The starting design is a 92-residue helical minibinder that rests mainly on its first and fourth helices against a DUF3263 domain-containing protein from Microbacterium. All structures and binding outcomes here are computed predictions, with no laboratory measurement behind them.

Target: MAELKAPALLDFEARWGHHTGAKELAIMDDLDMRPARYYQLLTRAARSLDGIAHDPMTCRRVRDETATAA

Starting binder: SLEMIEKFIDDLKDENPDISDETASALKSAIKAVHSASSSSSSKVRKAAFKKLKNALKLLEGNPDAAATIVLYVLKAFGRNAEEIMEVLRSN

A model of the two together, with the target as the first chain:
Amino acid sequence: MAELKAPALLDFEARWGHHTGAKELAIMDDLDMRPARYYQLLTRAARSLDGIAHDPMTCRRVRDETATAA
Amino acid sequence: SLEMIEKFIDDLKDENPDISDETASALKSAIKAVHSASSSSSSKVRKAAFKKLKNALKLLEGNPDAAATIVLYVLKAFGRNAEEIMEVLRSN
Repeated sequence: MAELKAPALLDFEARWGHHTGAKELAIMDDLDMRPARYYQLLTRAARSLDGIAHDPMTCRRVRDETATAA
Repeated sequence: SLEMIEKFIDDLKDENPDISDETASALKSAIKAVHSASSSSSSKVRKAAFKKLKNALKLLEGNPDAAATIVLYVLKAFGRNAEEIMEVLRSN
């Protein structure tokens, strides 16, 4: 999939959480993307209107975790 | 693993062309330091590594999306240390 949508990214994050070897393989095998791309898209999904409407709790957790980068 | 850290940064650089080779090298070095220090019993050792990460992240001040991506990856990969890492990243 060239462009995975925010709901799917957030569902994946809610299911997996911590970055284990198993999560890394699932990102590549199930989502067909590299981990760097996954986290970049996830960061954007957590700030998107579609993402927040779909899973506001996961979005808030990701935003809180990335707030220190600003 | 260390190999995965290098691949993560190389892939991020592919997604973010404004990241220089020098910046990528500093980020790799810093995250590897976090990896080595993450299991240390010494607060001084852990905090030194986390400060190295903070300093490397300053090299991305012109690309906050890339900086946020790296922070998210590190916190998810080093969850046992996540609170302490966030404390150091938030400090002045």

On the binder's first helix, Phe8 lies against the target's Pro35, Ala36 and Tyr39, while Asp11, Asp14 and Glu15 form salt bridges with the target's Arg34. The fourth helix runs from the target's Arg44, past Tyr39, to His19, and the fifth reaches the target's Thr68.

Round 1 tests Ala77Leu on the binder's fourth helix, where alanine only grazes the target's His19. Computed binding goes up, and the variant becomes the current lead. Leucine settles against His19, probably covering a surface that a methyl group is too short to reach.

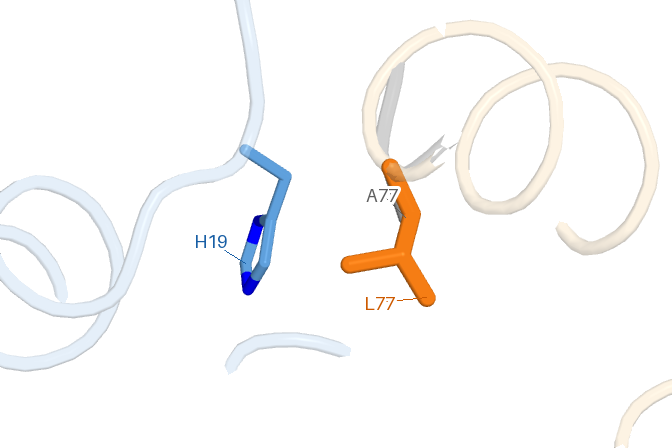
Ala77Leu beside the target's His19, with the old side chain gray, the new one orange and target residues blue. In every panel, a dashed line is a polar contact in that particular model; only those that persist from model to model count as bonds in the text.

Round 2 makes the neighboring mutation Lys76Asn. The lysine forms salt bridges with the target's Glu13 and Glu65, leans on Tyr39 and shares a backbone hydrogen bond with His19, though it also sits near the positive Arg61. Predicted affinity is far lower. Asparagine keeps the backbone bond and the Tyr39 contact but loses the salt bridges, which suggests that those carry much of this position's value.

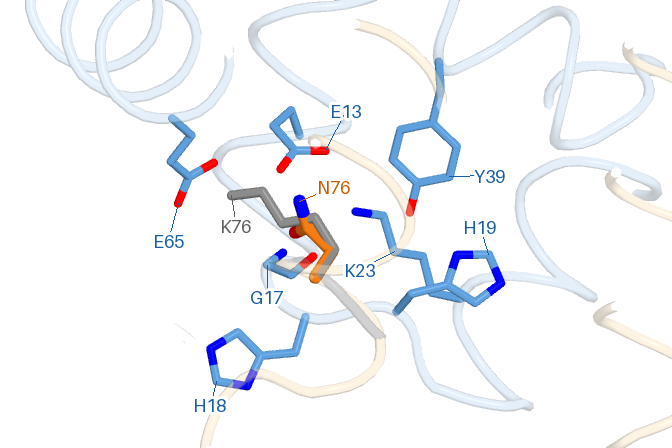
Lys76Asn among the target's Glu13, His19, Tyr39 and Glu65.

In round 3, Leu75Arg replaces a fourth-helix leucine that rests on the target's Glu65. The variant ranks far lower. Arginine stays against Glu65 and hydrogen-bonds to the target backbone at Asp64 and Glu65, but it forms no salt bridge, and the binder's Arg90 loses its own bond to the Asp64 backbone. The new bonds may simply displace an existing one, at the price of a hydrophobic side chain.

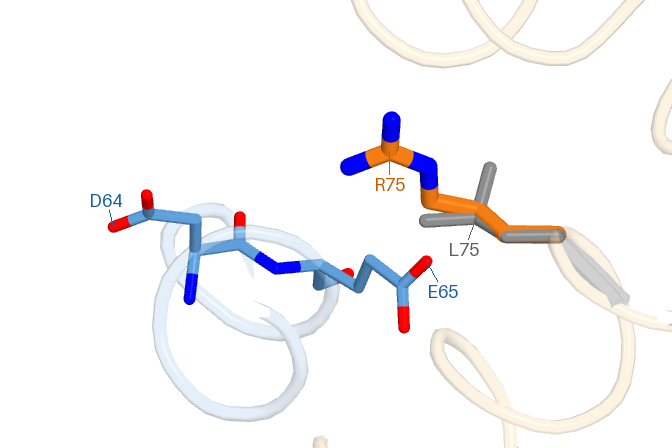
Leu75Arg next to the target's Asp64 and Glu65.

Round 4 tries Asp65Tyr near the start of the fourth helix, where aspartate pairs with the target's Arg44. The ranking is about the same, and the current lead stays. Tyrosine spreads over the target's Thr43, Arg44 and Arg47, so added packing may roughly offset the lost salt bridge.

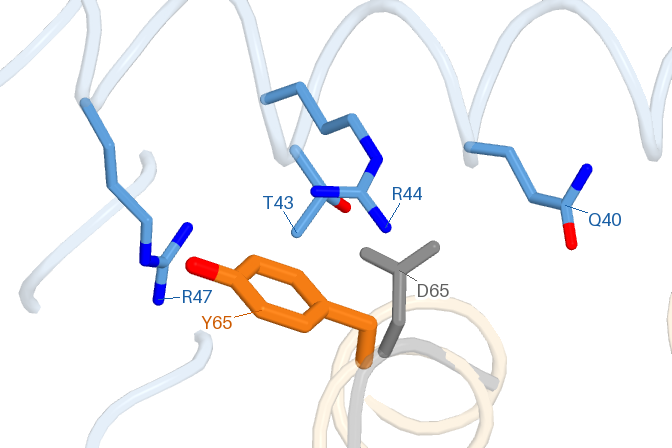
Asp65Tyr with the target's Thr43, Arg44 and Arg47.

Round 5 introduces Lys76Gln at the lysine that bridges the target's Glu13 and Glu65. Computed binding drops sharply. Glutamine reaches both glutamates and hydrogen-bonds to them, so reach alone is apparently not enough, and the missing positive charge is the likely cause.

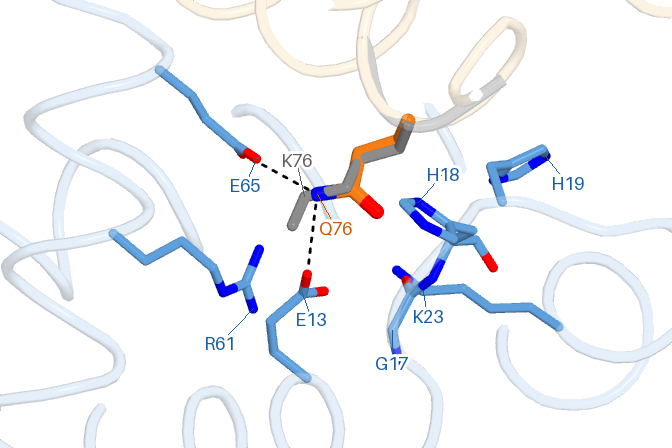
Lys76Gln with the target's Glu13, His19 and Glu65.

Round 6 tests Leu72Ile. This leucine, midway along the fourth helix, nestles among the target's Tyr39, Leu42, Thr43, Val62, Glu65 and Thr66. The variant ranks lower. Isoleucine no longer meets Leu42, Thr43 or Val62, presumably because branching next to the backbone keeps it from filling the pocket as deeply.

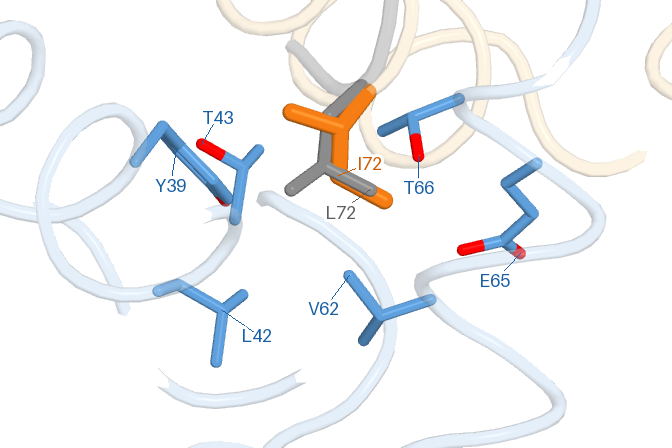
Leu72Ile among the target's Tyr39, Leu42, Thr43, Val62 and Thr66.

Round 7 puts Leu72Lys into the same pocket, where leucine meets the target's Tyr39, Leu42 and Val62. Predicted affinity is much lower, and the current lead keeps its leucine. The binder cannot be placed reliably, so there are no new contacts to read, but burying a charge among hydrophobic side chains would be expected to cost a great deal.

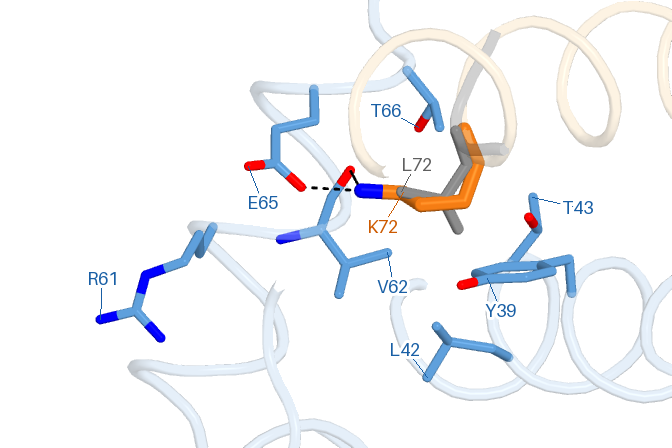
Leu72Lys with the target's Tyr39, Leu42, Arg61 and Val62.

Round 8 moves to the fifth helix with Leu89Tyr, at a leucine that only brushes the target's Thr68 in the current lead. This design ranks far lower. Tyrosine lies against the target's Thr68 and Ala69, and the binder's Met86 also reaches Thr68. Contact increases, so the contacts do not explain the loss.

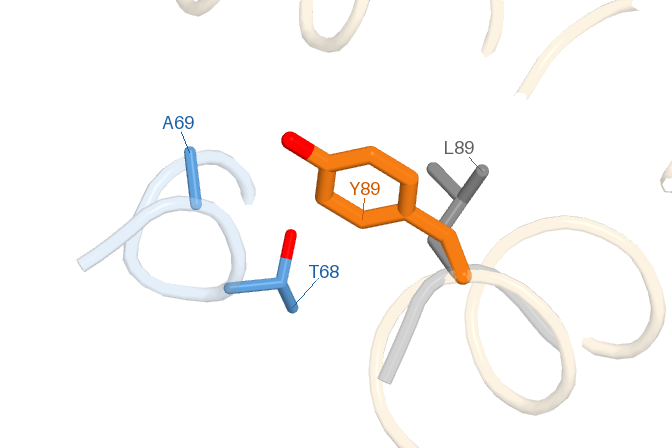
Leu89Tyr beside the target's Thr68 and Ala69.

Round 9 makes Ala68Met on the fourth helix, where alanine touches just the target's Thr66. Computed binding goes up by a large margin, and this variant takes over as the current lead, with Leu77 retained. Methionine stretches from the target's Thr43 and Arg47 on one helix to Thr66, Ala69 and Ala70 at the end of the chain. Its long, flexible side chain seems to fill a gap between the two that alanine leaves open. The binder's Pro64 also comes to rest on the target's Ala70.

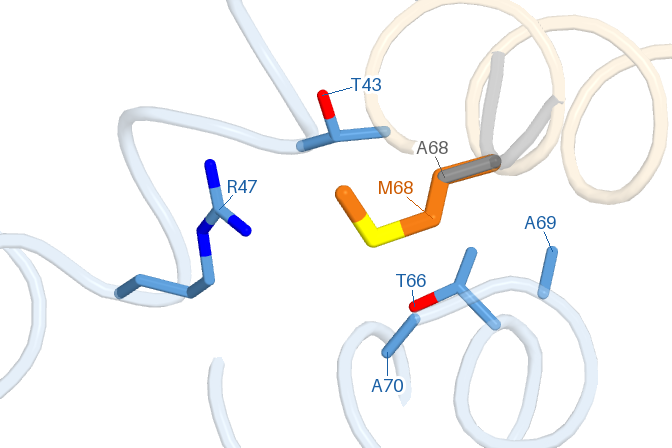
Ala68Met with the target's Thr43, Arg47, Thr66, Ala69 and Ala70.

In round 10, Asp65Glu lengthens the binder residue that touches the target's Gln40 and pairs with Arg44. Predicted affinity is essentially unchanged, and the mutation is not kept. Glutamate preserves the Arg44 salt bridge. Together with the tyrosine result, this suggests a tolerant position.

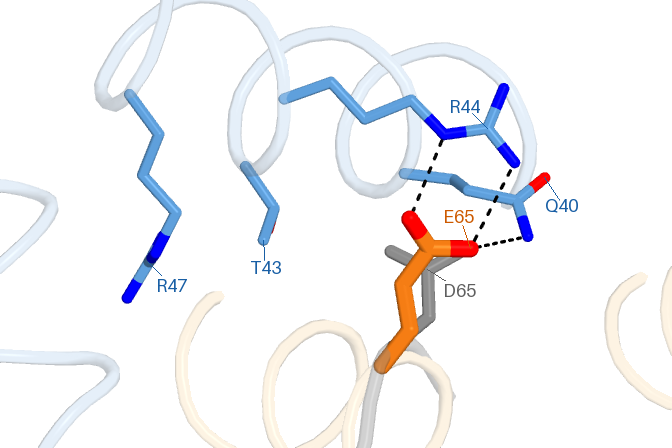
Asp65Glu near the target's Gln40 and Arg44.

Round 11 tries Met68Leu, at the methionine spanning the target's Thr43, Arg47 and chain end. The ranking falls steeply, and no dependable binding arrangement emerges. Hydrophobicity alone evidently does not suffice here, and the shorter, branched leucine may not fit a gap that methionine can thread.

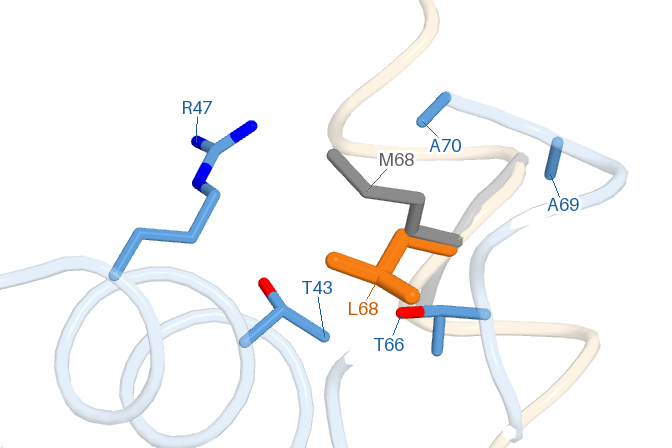
Met68Leu, laid onto the earlier design's pose, with the target's Thr43, Arg47 and Thr66.

Round 12 tests Leu89Asn, with the leucine now resting on the target's Thr68. Computed binding goes down heavily. Asparagine makes no lasting contact with the target, and the binder's Met68 loses touch with the target's Thr43 and Ala70. Since tyrosine also fares badly here, leucine may help hold the binder's own helices in place, though these contacts cannot establish that.

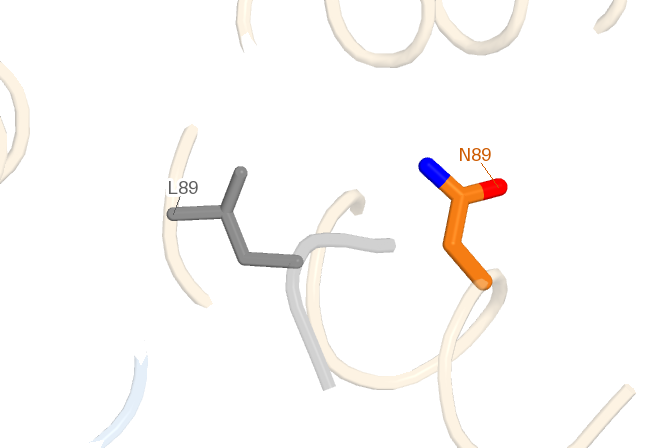
Leu89Asn, with the old binder laid onto the new pose and no target residue near enough to draw.

Round 13 applies Lys76Gln to the lead that now carries Met68, in which the lysine still pairs with the target's Glu13 and Glu65. It ranks far lower, as it did before. Glutamine keeps the backbone bond to the target's His19 and a hydrogen bond to Glu65, but no longer engages Glu13. Better packing elsewhere apparently cannot make up for the lost charge.

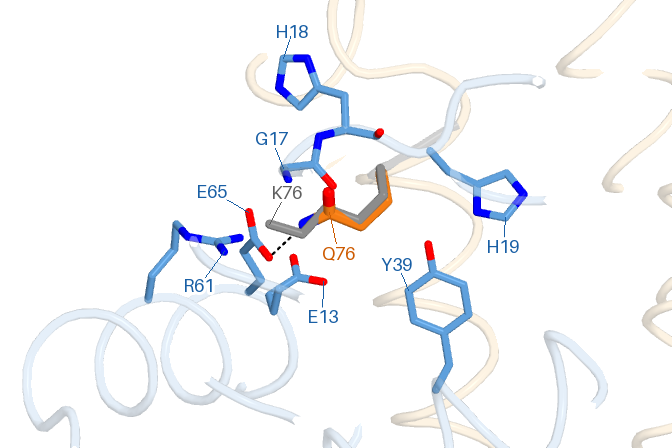
Lys76Gln with the target's Glu13, His19, Tyr39 and Glu65.

Round 14 turns to the first helix with Lys7Leu, at a lysine lying close to the target's similarly charged Arg34. Predicted affinity is markedly lower. Leucine finds no stable partner on the target, the binder's Asn16 loses its hydrogen bond to the target's Gln40, and contact with the target's Ala70 slips. Removing a possible repulsion brings no net benefit, and the local contacts do not show why the cost is so large.

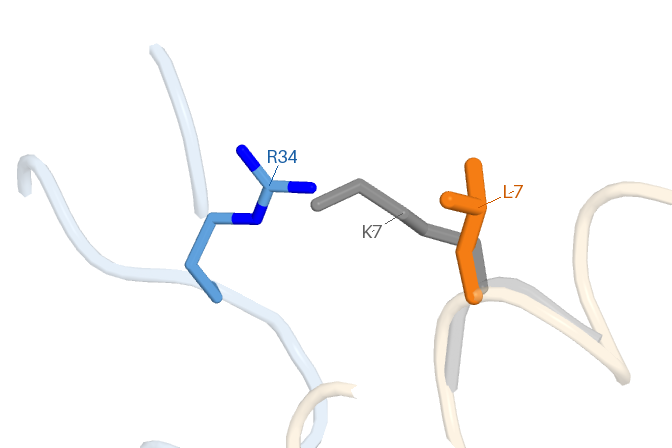
Lys7Leu near the target's Arg34.

Round 15 makes Leu77Glu, at the leucine lying against the target's His19. The variant ranks well below the current lead, a large loss. Glutamate still touches His19, so the difference probably lies in chemistry: a carboxylate is costly to shield from water, and it adds negative charge right beside the binder's Lys76 and its acidic partners.

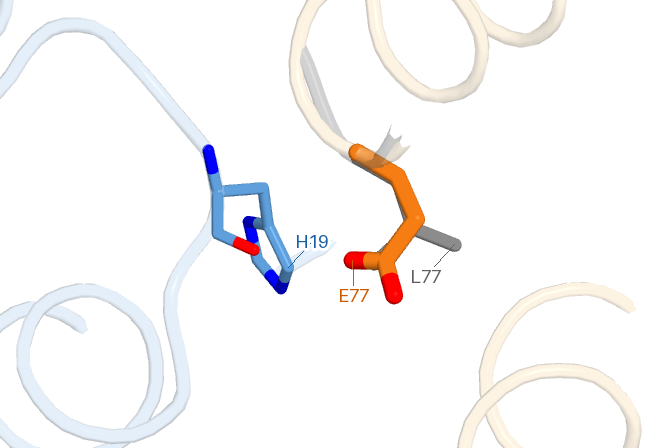
Leu77Glu beside the target's His19.

Round 16 tests Lys76Gly, removing the side chain that links the target's Glu13 and Glu65. Computed binding falls a long way. Glycine only skims the target's His18 and His19, the salt bridges and backbone bond are gone, and the binder's Leu72 loses contact with the target's Leu42 and Glu65. Glycine's flexibility may also loosen the helix.

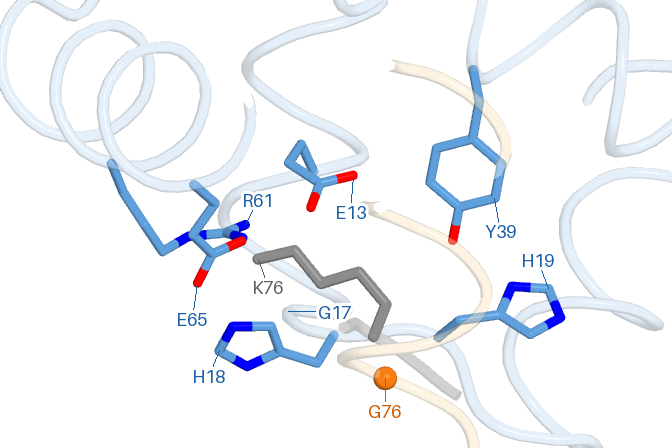
Lys76Gly among the target's Glu13, His18, His19 and Glu65.

Round 17 tests Lys76Arg at the same lysine, with its salt bridges to the target's Glu13 and Glu65 and backbone bond to His19. Predicted affinity is higher, and Arg76 joins Leu77 and Met68 in the current lead. Arginine keeps those interactions and lies against the target's His18, His19 and Tyr39, despite the nearby positive charges of Lys23 and Arg61. It supplies the charge that asparagine, glutamine and glycine lack, and its broad guanidinium group probably offers more packing surface than lysine's amine.

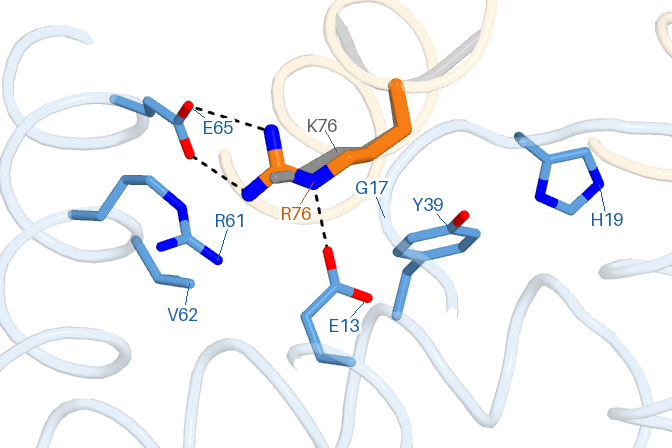
Lys76Arg with the target's Glu13, His19, Tyr39, Arg61 and Glu65.

In round 18, Asp11Gln replaces a first-helix aspartate that rests on the target's Arg34 and forms a salt bridge with it. Computed binding holds about level, so aspartate stays. Glutamine remains against Arg34 and hydrogen-bonds to the backbone of the target's Ala36. That bond may compensate, and the binder's Asp14 and Glu15 still offer Arg34 negative partners.

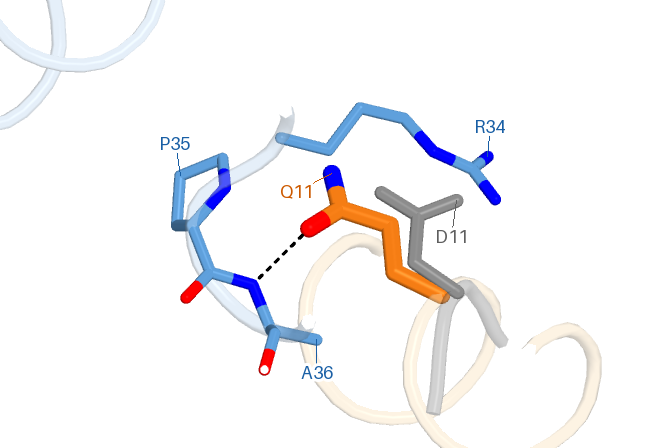
Asp11Gln with the target's Arg34, Pro35 and Ala36.

Round 19 tries Gly79Pro at the start of the fifth helix, where glycine makes only glancing contact with the target's His18. The variant ranks about the same and is not adopted. Proline rests on His18 while the binder's Arg76 loses its contact there, which looks like an even trade.

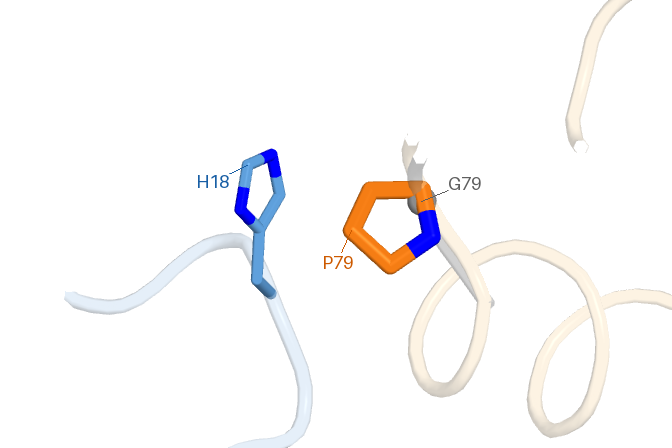
Gly79Pro beside the target's His18.

The best design overall is the one from round 17, carrying Ala68Met, Lys76Arg and Ala77Leu. It ranks far higher than the start, and its interface is predicted with confidence.

Final binder: SLEMIEKFIDDLKDENPDISDETASALKSAIKAVHSASSSSSSKVRKAAFKKLKNALKLLEGNPDAAMTIVLYVLRLFGRNAEEIMEVLRSN

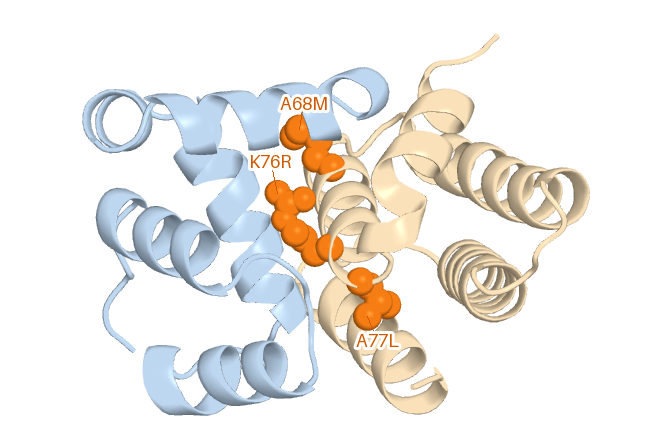
The final complex, with the target pale blue, the binder pale orange and the side chains that differ from the start as orange spheres.

The predictions favor a binder whose fourth helix carries the interface. Position 68 does best with a long, unbranched methionine between the target's Thr43, Arg47 and chain end, and position 72 with leucine in the pocket formed by the target's Tyr39, Leu42 and Val62. Position 76 needs a long, positive side chain to bridge the target's Glu13 and Glu65, with arginine preferred to lysine. On either side, leucine suits position 75 against the target's Glu65 and position 77 against His19. The first helix adds Phe8 on the target's Tyr39 and acidic residues around Arg34, though of these only Asp11 is tested. Binder positions 11, 65 and 79 accept the substitutions tried with little predicted change.

The predictions argue against a neutral residue at 76, the charged residues tried at 72, 75 and 77, and seemingly mild swaps such as isoleucine at 72 or leucine at 68. They also favor keeping the binder's Lys7 and Leu89, whose replacements carry large predicted costs even though neither has much direct contact with the target.